Antibody substitutions at a cytochrome b5 surface

The target is cytochrome b5 from the fungal order Polyporales, possibly just one domain of the protein. The binder is an antibody Fv.

Target sequence: MSKKWSLQQVAQHNTASSCWIIIENKVYDVTEFLPIHPGGVRLLLNFAGRDATAAFKPFHSSRALTDSLPPEKCLGEVDYVSAKALKKSRKSPRLRKLKDVPVTNVTPPSDDV

Starting binder: VH: QVQLVQSGAEVKKPGSSVKVSCKASGYSLTRYSMHWVRQAPGQGLEWIGYIFPRYGNTEYNQKFKDKATITADESTNTAYMELSSLRSEDTAVYYCARLTAPGFYWGQGTLVTVSS VL: DIQMTQSPSTLSASVGDRVTITCSASSSLVFAHWYQQKPGKAPKLLIYTTSKLASGVPARFSGSGSGTEFTLTISSLQPDDFATYYCHQQDSLPYTFGQGTKVEVK

Folding the sequences together gives this model.
């Protein structure tokens, strides 16, 4: 049974003292791996709290990292359903809008919609 | 018990090459990056580069990219570093080192002496 | 390249002295590490991730610092501690070491 994590939950772990990254929809605690990452701490820390799949997408890079972690450092999977619902809620005032109400001096009409 | 045992001391002439071996025991070479560091007589430590043996990817200090070639053989659990076009300035002790948490675990070192 | 500059280069001390070695990095580091080396031997890890003692390292060793300035301290020097000490960074390639600090008998 894998635990699911929202993007907001993962984003809380964005420092050298608590560093989580997402690779291929799985959440990894890489905090203790930071100092031994062969490409250096900075390359890995740049993705703290974020999705690193694109940067590690070449199968060698992502598999080298995940193969180097103990199994318990895989914390579960990302819950994209909640993230998608949250993005939809934020977008409905502004983006795909046939029904936006313009406001003076601000961004183009947002709908929400 | 983890051990890194390097090949013995070498005396070489300028212009020749040398291949230093680093045999790992007590763990699989493929689980950790293997690094090489040199120390010229009476001087400090210089990082040369690494290999991650499972995938064969390497990175080199720019200073050594035309000097050193790092390889690994999974079947013998052994990493190698070849130094080409040797010069007297390449005289040094060469260490292999496994990068782990918490840090480097070092082999015993291999003295390479380049003299005419 | 991140340059690591240690001070002092050589330090004369007696058993029982408090010894402090500093390391200055040319760029801010997340972590600095410290190694001890005795003649004819490979380096030995003392301190990792700035302040954590490696296994089997006596409590008289400590590390501290942040940003560009890092310190190794030996609270009461012992005969076994006469050696050369190196700070080290693994934040960015190429990895680099300080030039070393030799701690020798006064």
């Amino acid at each position: 049974m894998s635990k699911k994590w929202s993007l907001q939950q993962v984003a809380q772990h964005n420092t050298a003292s608590s560093c989580w990254i997402i690779i291929e929809n799985k959440v990894y605690d890489v905090t203790e791996f930071l100092p031994i990452h062969p490409g250096g701490v900075r390359l890995l820390l740049n993705f703290a709290g974020r999705d690193a799949t694109a940067a590690f997408k070449p199968f060698h890079s992502s598999r080298a990292l995940t193969d180097s972690l103990p199994p318990e450092k895989c914390l579960g999977e990302v819950d994209y359903v909640s993230a998608k619902a949250l993005k939809k809620s934020r977008k409905s005032p502004r983006l795909r809008k046939l029904k936006d109400v313009p406001v003076t001096n601000v961004t183009p009409p947002s709908d929400d919609v | 018990q983890v051990q890194l045992v390097q090949s013995g001391a070498e005396v070489k002439k300028p212009g020749s090459s040398v291949k230093v071996s680093c045999k790992a025991s007590g763990y699989s070479l493929t689980r950790y990056s293997m690094h090489w560091v040199r120390q010229a007589p009476g001087q400090g430590l210089e990082w040369i580069g690494y290999i991650f043996p499972r995938y064969g990817n390497t990175e080199y200090n720019q200073k050594f990219k035309d000097k050193a070639t790092i390889t690994a053989d999974e079947s013998t659990n052994t990493a190698y570093m070849e130094l080409s076009s040797l010069r007297s300035e390449d005289t040094a002790v060469y260490y292999c080192a496994r990068l782990t948490a918490p840090g480097f675990y070092w082999g015993q070192g291999t003295l390479v002496t380049v003299s005419s | 390249d991140i340059q690591m500059t240690q001070s002092p280069s050589t330090l004369s001390a007696s058993v029982g002295d408090r010894v402090t070695i500093t390391c200055s990095a040319s760029s801010s580091l997340v972590f600095a590490h410290w190694y001890q080396q005795k003649p004819g031997k490979a380096p030995k890890l003392l301190i990792y991730t700035t302040s954590k003692l490696a296994s089997g390292v006596p409590a008289r060793f400590s590390g501290s610092g942040s940003g560009t300035e890092f310190t190794l301290t030996i609270s009461s020097l012992q005969p076994d501690d006469f050696a050369t000490y190196y700070c080290h960074q693994q934040d960015s390639l190429p990895y680099t070491f300080g030039q070393g600090t030799k701690v020798e008998v006064k």

The site includes a loop running from Pro35 to Gly40, helical residues such as Val41 and Arg42, and a second helical patch around His60, Arg63, Ala64 and Asp67. Binder residues are marked VH or VL and numbered sequentially along each chain; all others belong to the target.

Structures and outcomes here are computed, not measured. Each variant is compared with the parent, the best design up to that point.

Variant 1. Does changing VH tyrosine 50 to asparagine weaken binding? Prediction: no, binding looks unaffected. The tyrosine rests against Pro38, whereas the shorter asparagine hardly reaches it, and VH Tyr55 leaves His60. These contacts seem dispensable, and the parent stays.

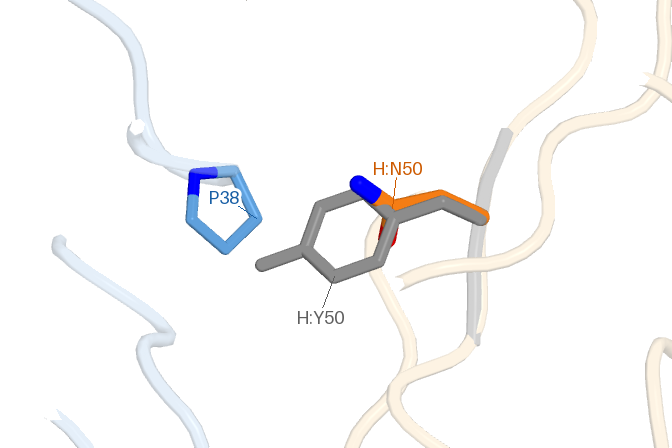
VH tyrosine 50 to asparagine near Pro38, with the old side chain gray, the new one orange and the target blue. Throughout, dashed lines are the polar contacts of just the one model drawn; only those that persist from model to model count as bonds in the text.

Variant 2. What effect does VH arginine 54 to leucine have on affinity? Prediction: none discernible. Arginine forms a salt bridge with Asp67, while leucine finds no steady partner. The charge pair apparently adds little, perhaps because water competes for both charges. The parent stays.

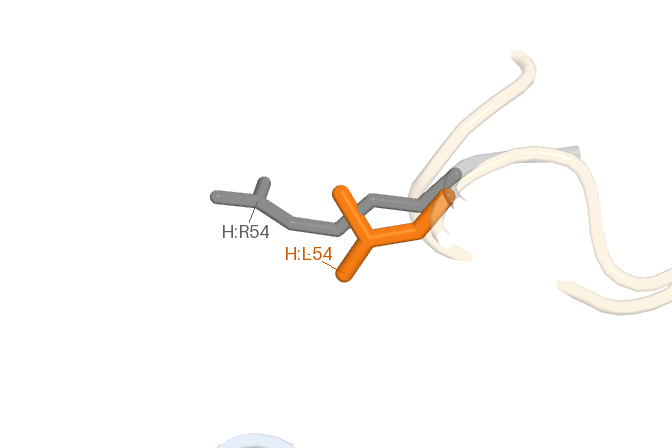
VH arginine 54 to leucine, with no target residue near enough to draw.

Variant 3. Will VH leucine 99 to phenylalanine let the binder engage the target more strongly? Prediction: no, about as strongly. Leucine packs against Ile36, which the ring only grazes, while VL Asp91 gains contact with Val41. The substitution is not kept.

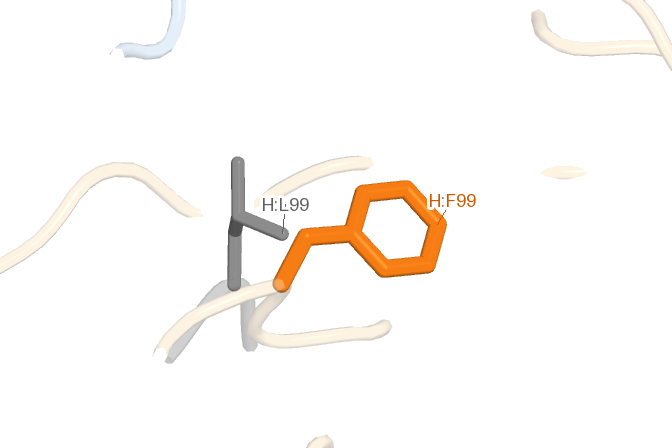
VH leucine 99 to phenylalanine, with no target residue close enough to appear.

Variant 4. Does VH phenylalanine 52 to tyrosine weaken binding? Prediction: no, it looks unchanged. Both rings lie against Ala64, and the new hydroxyl hydrogen-bonds to Ser68. That bond may simply replace one with water. Phenylalanine stays.

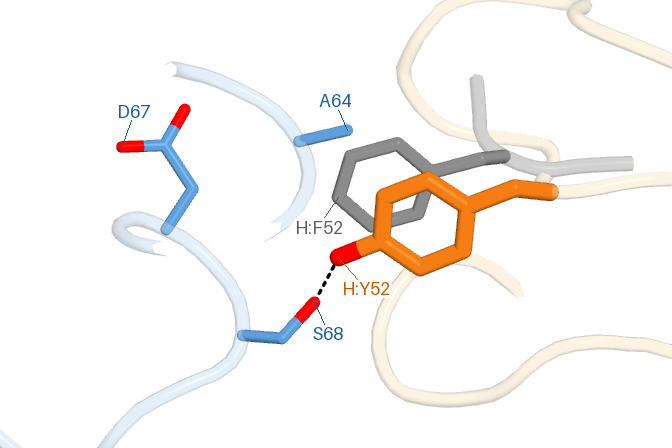
VH phenylalanine 52 to tyrosine beside Ala64, Asp67 and Ser68.

Variant 5. How does VH tyrosine 55 to leucine affect affinity? Prediction: not discernibly. Tyrosine covers His60, Arg63 and Ala64 and hydrogen-bonds to Arg63 and Asp67; leucine keeps only Ala64. As the binder shifts, VL Val30 reaches Leu45 and VL Phe31 leaves Pro35. So much loss without penalty suggests that this helical patch is secondary. Tyrosine stays.

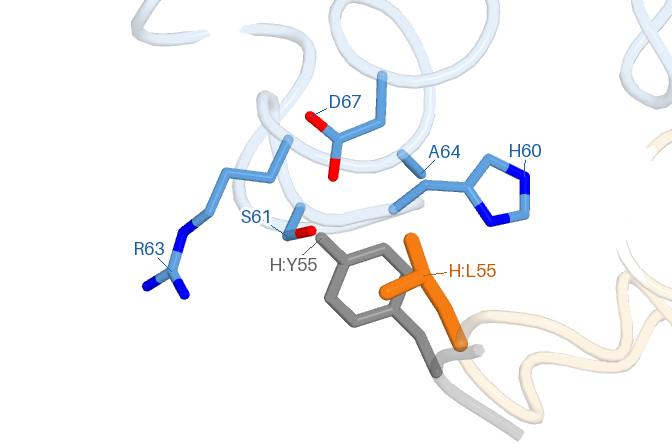
VH tyrosine 55 to leucine facing His60, Arg63, Ala64 and Asp67.

Variant 6. Will VL aspartate 91 to phenylalanine give a stronger hold on the target? Prediction: yes, stronger. The salt bridge with Arg42 goes, but the backbone hydrogen bonds to Val41 and Arg42 survive, and the ring packs against both residues. The binder repositions, bringing VL Val30 to Ala16 and VL Ser92 to Arg42. Meanwhile VL Ser28 loses its hydrogen bond to Arg42, VL Thr49 leaves Pro35, and VH Tyr55 stops packing against Arg63. Covering valine and the long arginine side chain seems worth more than pairing charges. This becomes the parent.

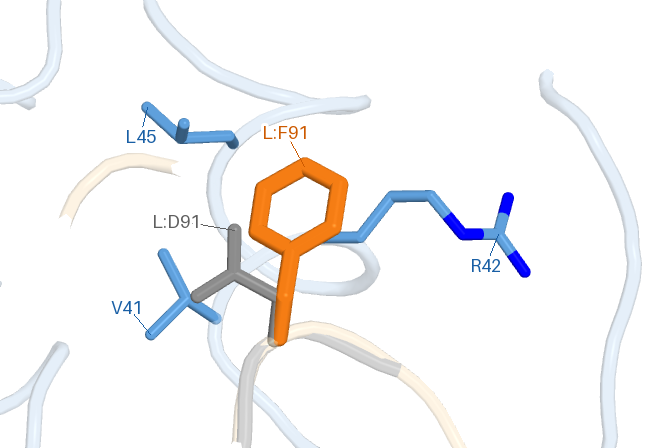
VL aspartate 91 to phenylalanine beside Val41, Arg42 and Leu45.

Variant 7. Does VL phenylalanine 31 to tryptophan weaken binding? Prediction: no, it strengthens it. Phenylalanine touches Pro35 and Val41, and the larger indole adds Ala16 and Leu34, probably covering this nonpolar patch more fully. The accompanying shift returns VL Thr49 to Pro35 and restores packing and a hydrogen bond between VH Tyr55 and Arg63. Tryptophan is carried forward.

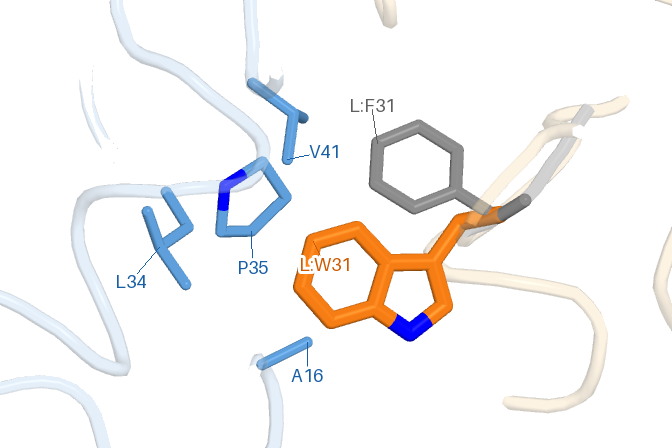
VL phenylalanine 31 to tryptophan among Ala16, Leu34, Pro35 and Val41.

Variant 8. What does VH serine 33 to asparagine do to affinity? Prediction: affinity decreases. Both residues touch Pro38, but VH Tyr55 loses its hydrogen bond to Arg63. That bond proved expendable in variant 5, so a likelier cause may be the bulkier polar amide sitting against proline. Serine stays.

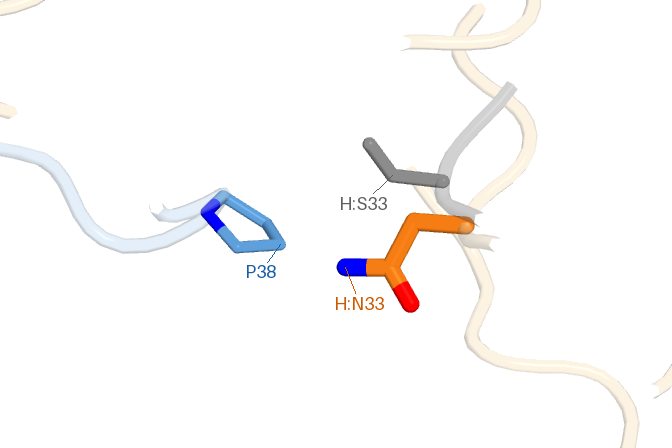
VH serine 33 to asparagine next to Pro38.

Variant 9. Will VH glutamate 59 to isoleucine tighten the binder's grip? Prediction: no, it stays about the same. Neither residue contacts the target steadily, so trading charge for a nonpolar group presumably has little to act on. The parent stays.

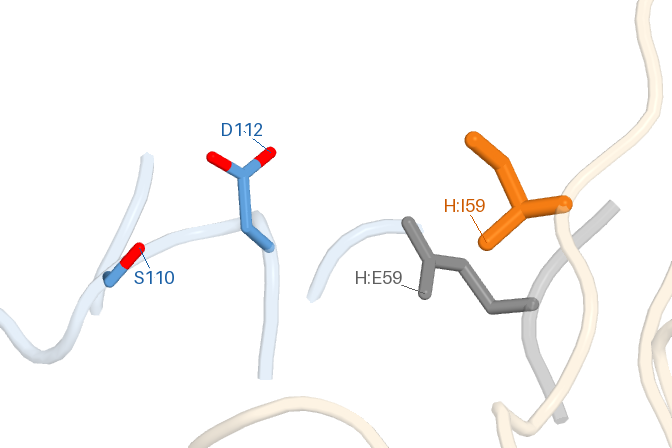
VH glutamate 59 to isoleucine, shown with Ser110 and Asp112.

Variant 10. Does VL phenylalanine 91 to leucine weaken binding? Prediction: yes, it does. Leucine retains the backbone bonds and packing with Val41 and Arg42, though VL Val30 loses Ala16. Hydrophobicity alone seems insufficient: a broad, flat ring may suit the arginine better and help seat the neighboring loop. Phenylalanine stays.

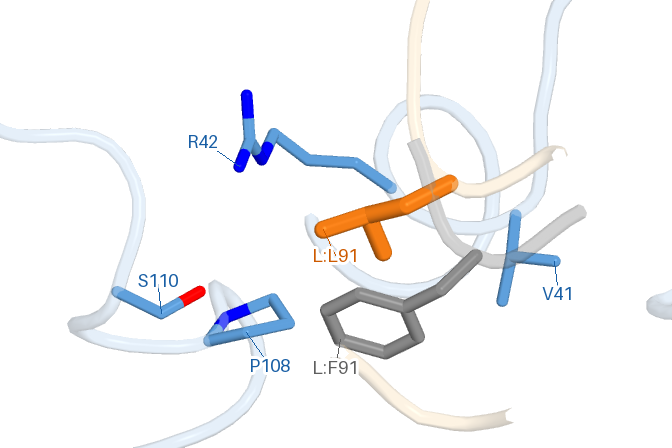
VL phenylalanine 91 to leucine beside Val41 and Arg42.

Variant 11. How does affinity respond to VH phenylalanine 52 to isoleucine? Prediction: with no discernible change. Isoleucine keeps the Ala64 contact and adds Pro38, while the bond from VH Tyr55 to Arg63 disappears. Together with variant 4, this suggests that several sizeable side chains serve equally here. The parent stays.

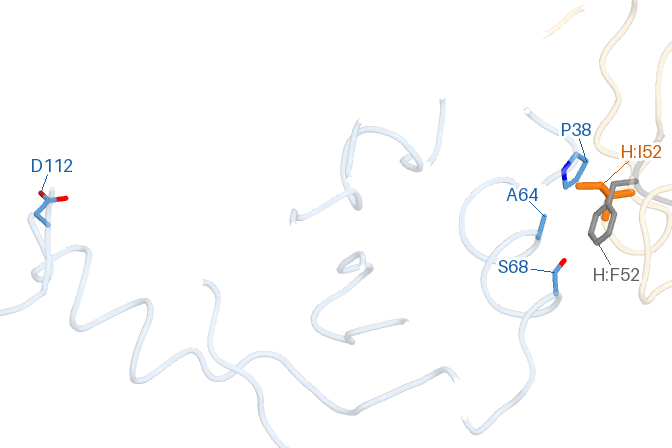
VH phenylalanine 52 to isoleucine near Pro38, Ala64 and Ser68.

Variant 12. Will VH asparagine 57 to aspartate make the binder engage more strongly? Prediction: no, about as strongly. Asparagine has no steady contact, and after a shift in pose aspartate merely brushes His60, Ser61 and Ala64. The charge appears to find no useful partner and is not kept.

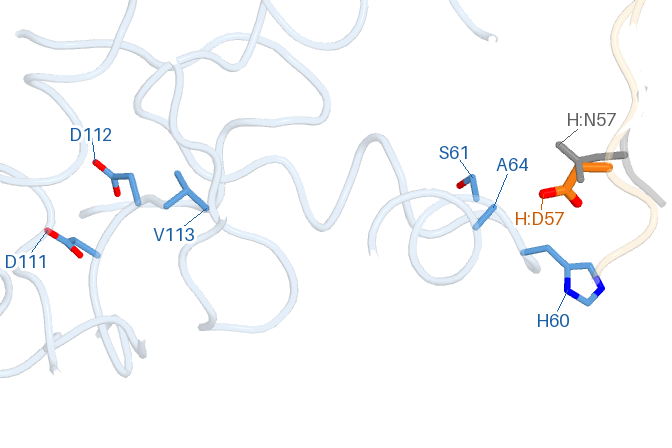
VH asparagine 57 to aspartate near His60, Ser61 and Ala64.

Variant 13. Does VH leucine 99 to phenylalanine weaken binding in the present parent? Prediction: yes, it does. Again firm contact with Ile36 becomes a graze, and this time VH Glu59 picks up Pro109. The same substitution was neutral in variant 3, so its cost seems to depend on the background, though the contacts do not show why. Leucine stays.

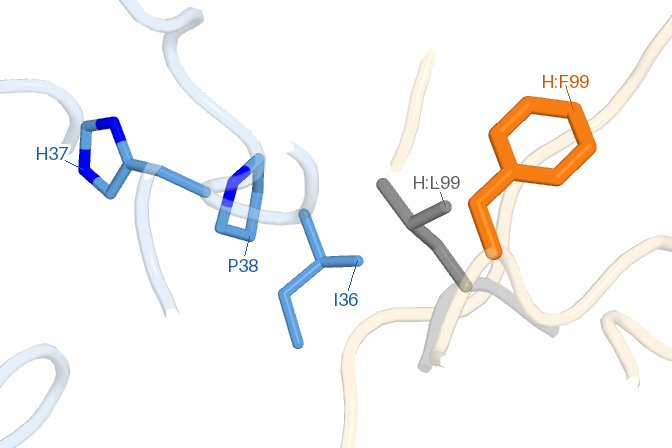
VH leucine 99 to phenylalanine beside Ile36, His37 and Pro38.

Variant 14. What effect does VL leucine 93 to phenylalanine have on affinity? Prediction: affinity falls sharply. Either residue lies against Gly39, but with the ring the binder moves. VH Leu99 gives up Ile36, which VH Ala101 now touches, and VH Tyr55 loses its bond to Arg63. Glycine allows a close approach, which a rigid ring may obstruct. Leucine stays.

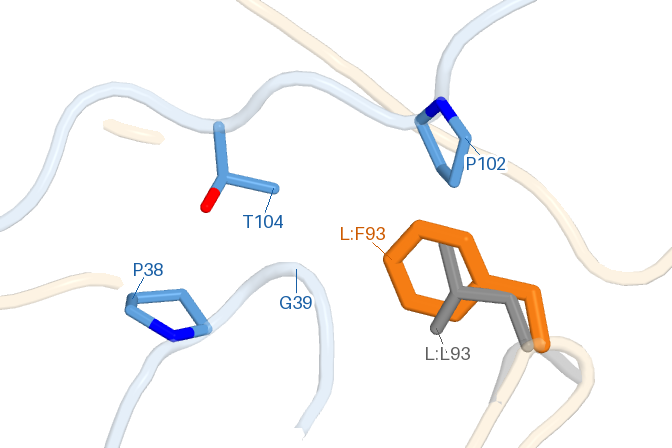
VL leucine 93 to phenylalanine near Pro38 and Gly39.

Variant 15. Will VL tyrosine 95 to phenylalanine let the binder hold the target more strongly? Prediction: yes, more strongly. In the parent, tyrosine touches Gly40 and hydrogen-bonds to the backbone of His37, Pro38 and Gly40. Without the hydroxyl those bonds vanish, the pose adjusts, and the ring lies along Pro38, Gly39 and Gly40. Close packing on this loop seems to outweigh the polar bonds. This becomes the parent.

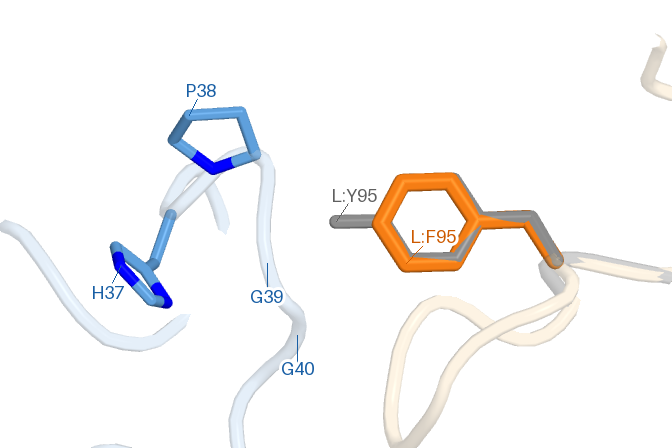
VL tyrosine 95 to phenylalanine against His37, Pro38, Gly39 and Gly40.

Variant 16. Does VL serine 92 to tryptophan weaken binding? Prediction: yes, greatly. Serine touches Arg42; tryptophan reaches Leu43 as well, but the binder shifts. Its bulk may unseat the loop carrying VL Phe91 and VL Phe95, although no lost contact confirms this. Serine stays.

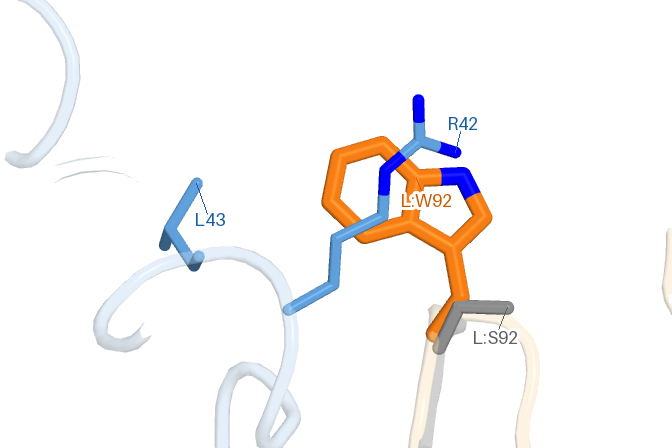
VL serine 92 to tryptophan beside Arg42 and Leu43.

Variant 17. How does VH tyrosine 55 to tryptophan affect affinity? Prediction: not discernibly. Despite a shift in pose, both residues pack against His60, Arg63, Ala64 and Asp67 and hydrogen-bond to Asp67. As with leucine earlier, side-chain size seems to matter little here. Tyrosine stays.

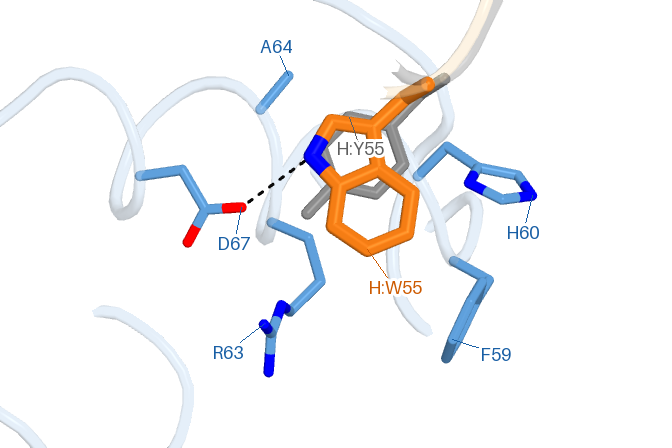
VH tyrosine 55 to tryptophan facing His60, Arg63, Ala64 and Asp67.

The best design is variant 15, which combines VL aspartate 91 to phenylalanine, VL phenylalanine 31 to tryptophan and VL tyrosine 95 to phenylalanine. It is predicted to bind far better than the starting design, with moderate confidence in the modelled interface.

Final binder: VH: QVQLVQSGAEVKKPGSSVKVSCKASGYSLTRYSMHWVRQAPGQGLEWIGYIFPRYGNTEYNQKFKDKATITADESTNTAYMELSSLRSEDTAVYYCARLTAPGFYWGQGTLVTVSS VL: DIQMTQSPSTLSASVGDRVTITCSASSSLVWAHWYQQKPGKAPKLLIYTTSKLASGVPARFSGSGSGTEFTLTISSLQPDDFATYYCHQQFSLPFTFGQGTKVEVK

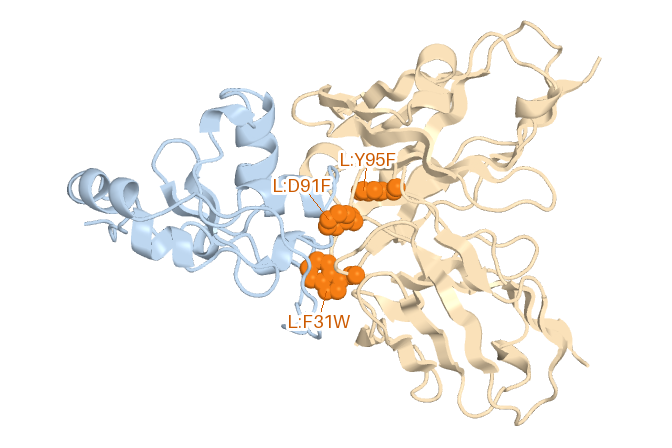
The final complex, with the target pale blue, the binder pale orange and the substituted side chains as orange spheres.

What, then, does this target want? The predictions favor aromatic packing around its Leu34 to Arg42 stretch: tryptophan at VL 31 over Ala16, Leu34, Pro35 and Val41, phenylalanine at VL 91 against Val41 and Arg42, and phenylalanine at VL 95 along Pro38 to Gly40. Backbone hydrogen bonds from VL Gln90 and VL Phe91 accompany this core. The VH contacts around Ala64 and Asp67 tolerate change but offer no predicted gain.

Beside the core, the predictions favor keeping serine at VL 92 and VH 33 and leucine at VL 93 and VH 99. Avoid extra bulk at these positions, especially VL 92 and VL 93, and do not assume that a salt bridge or side-chain hydrogen bond beats a well-fitted ring.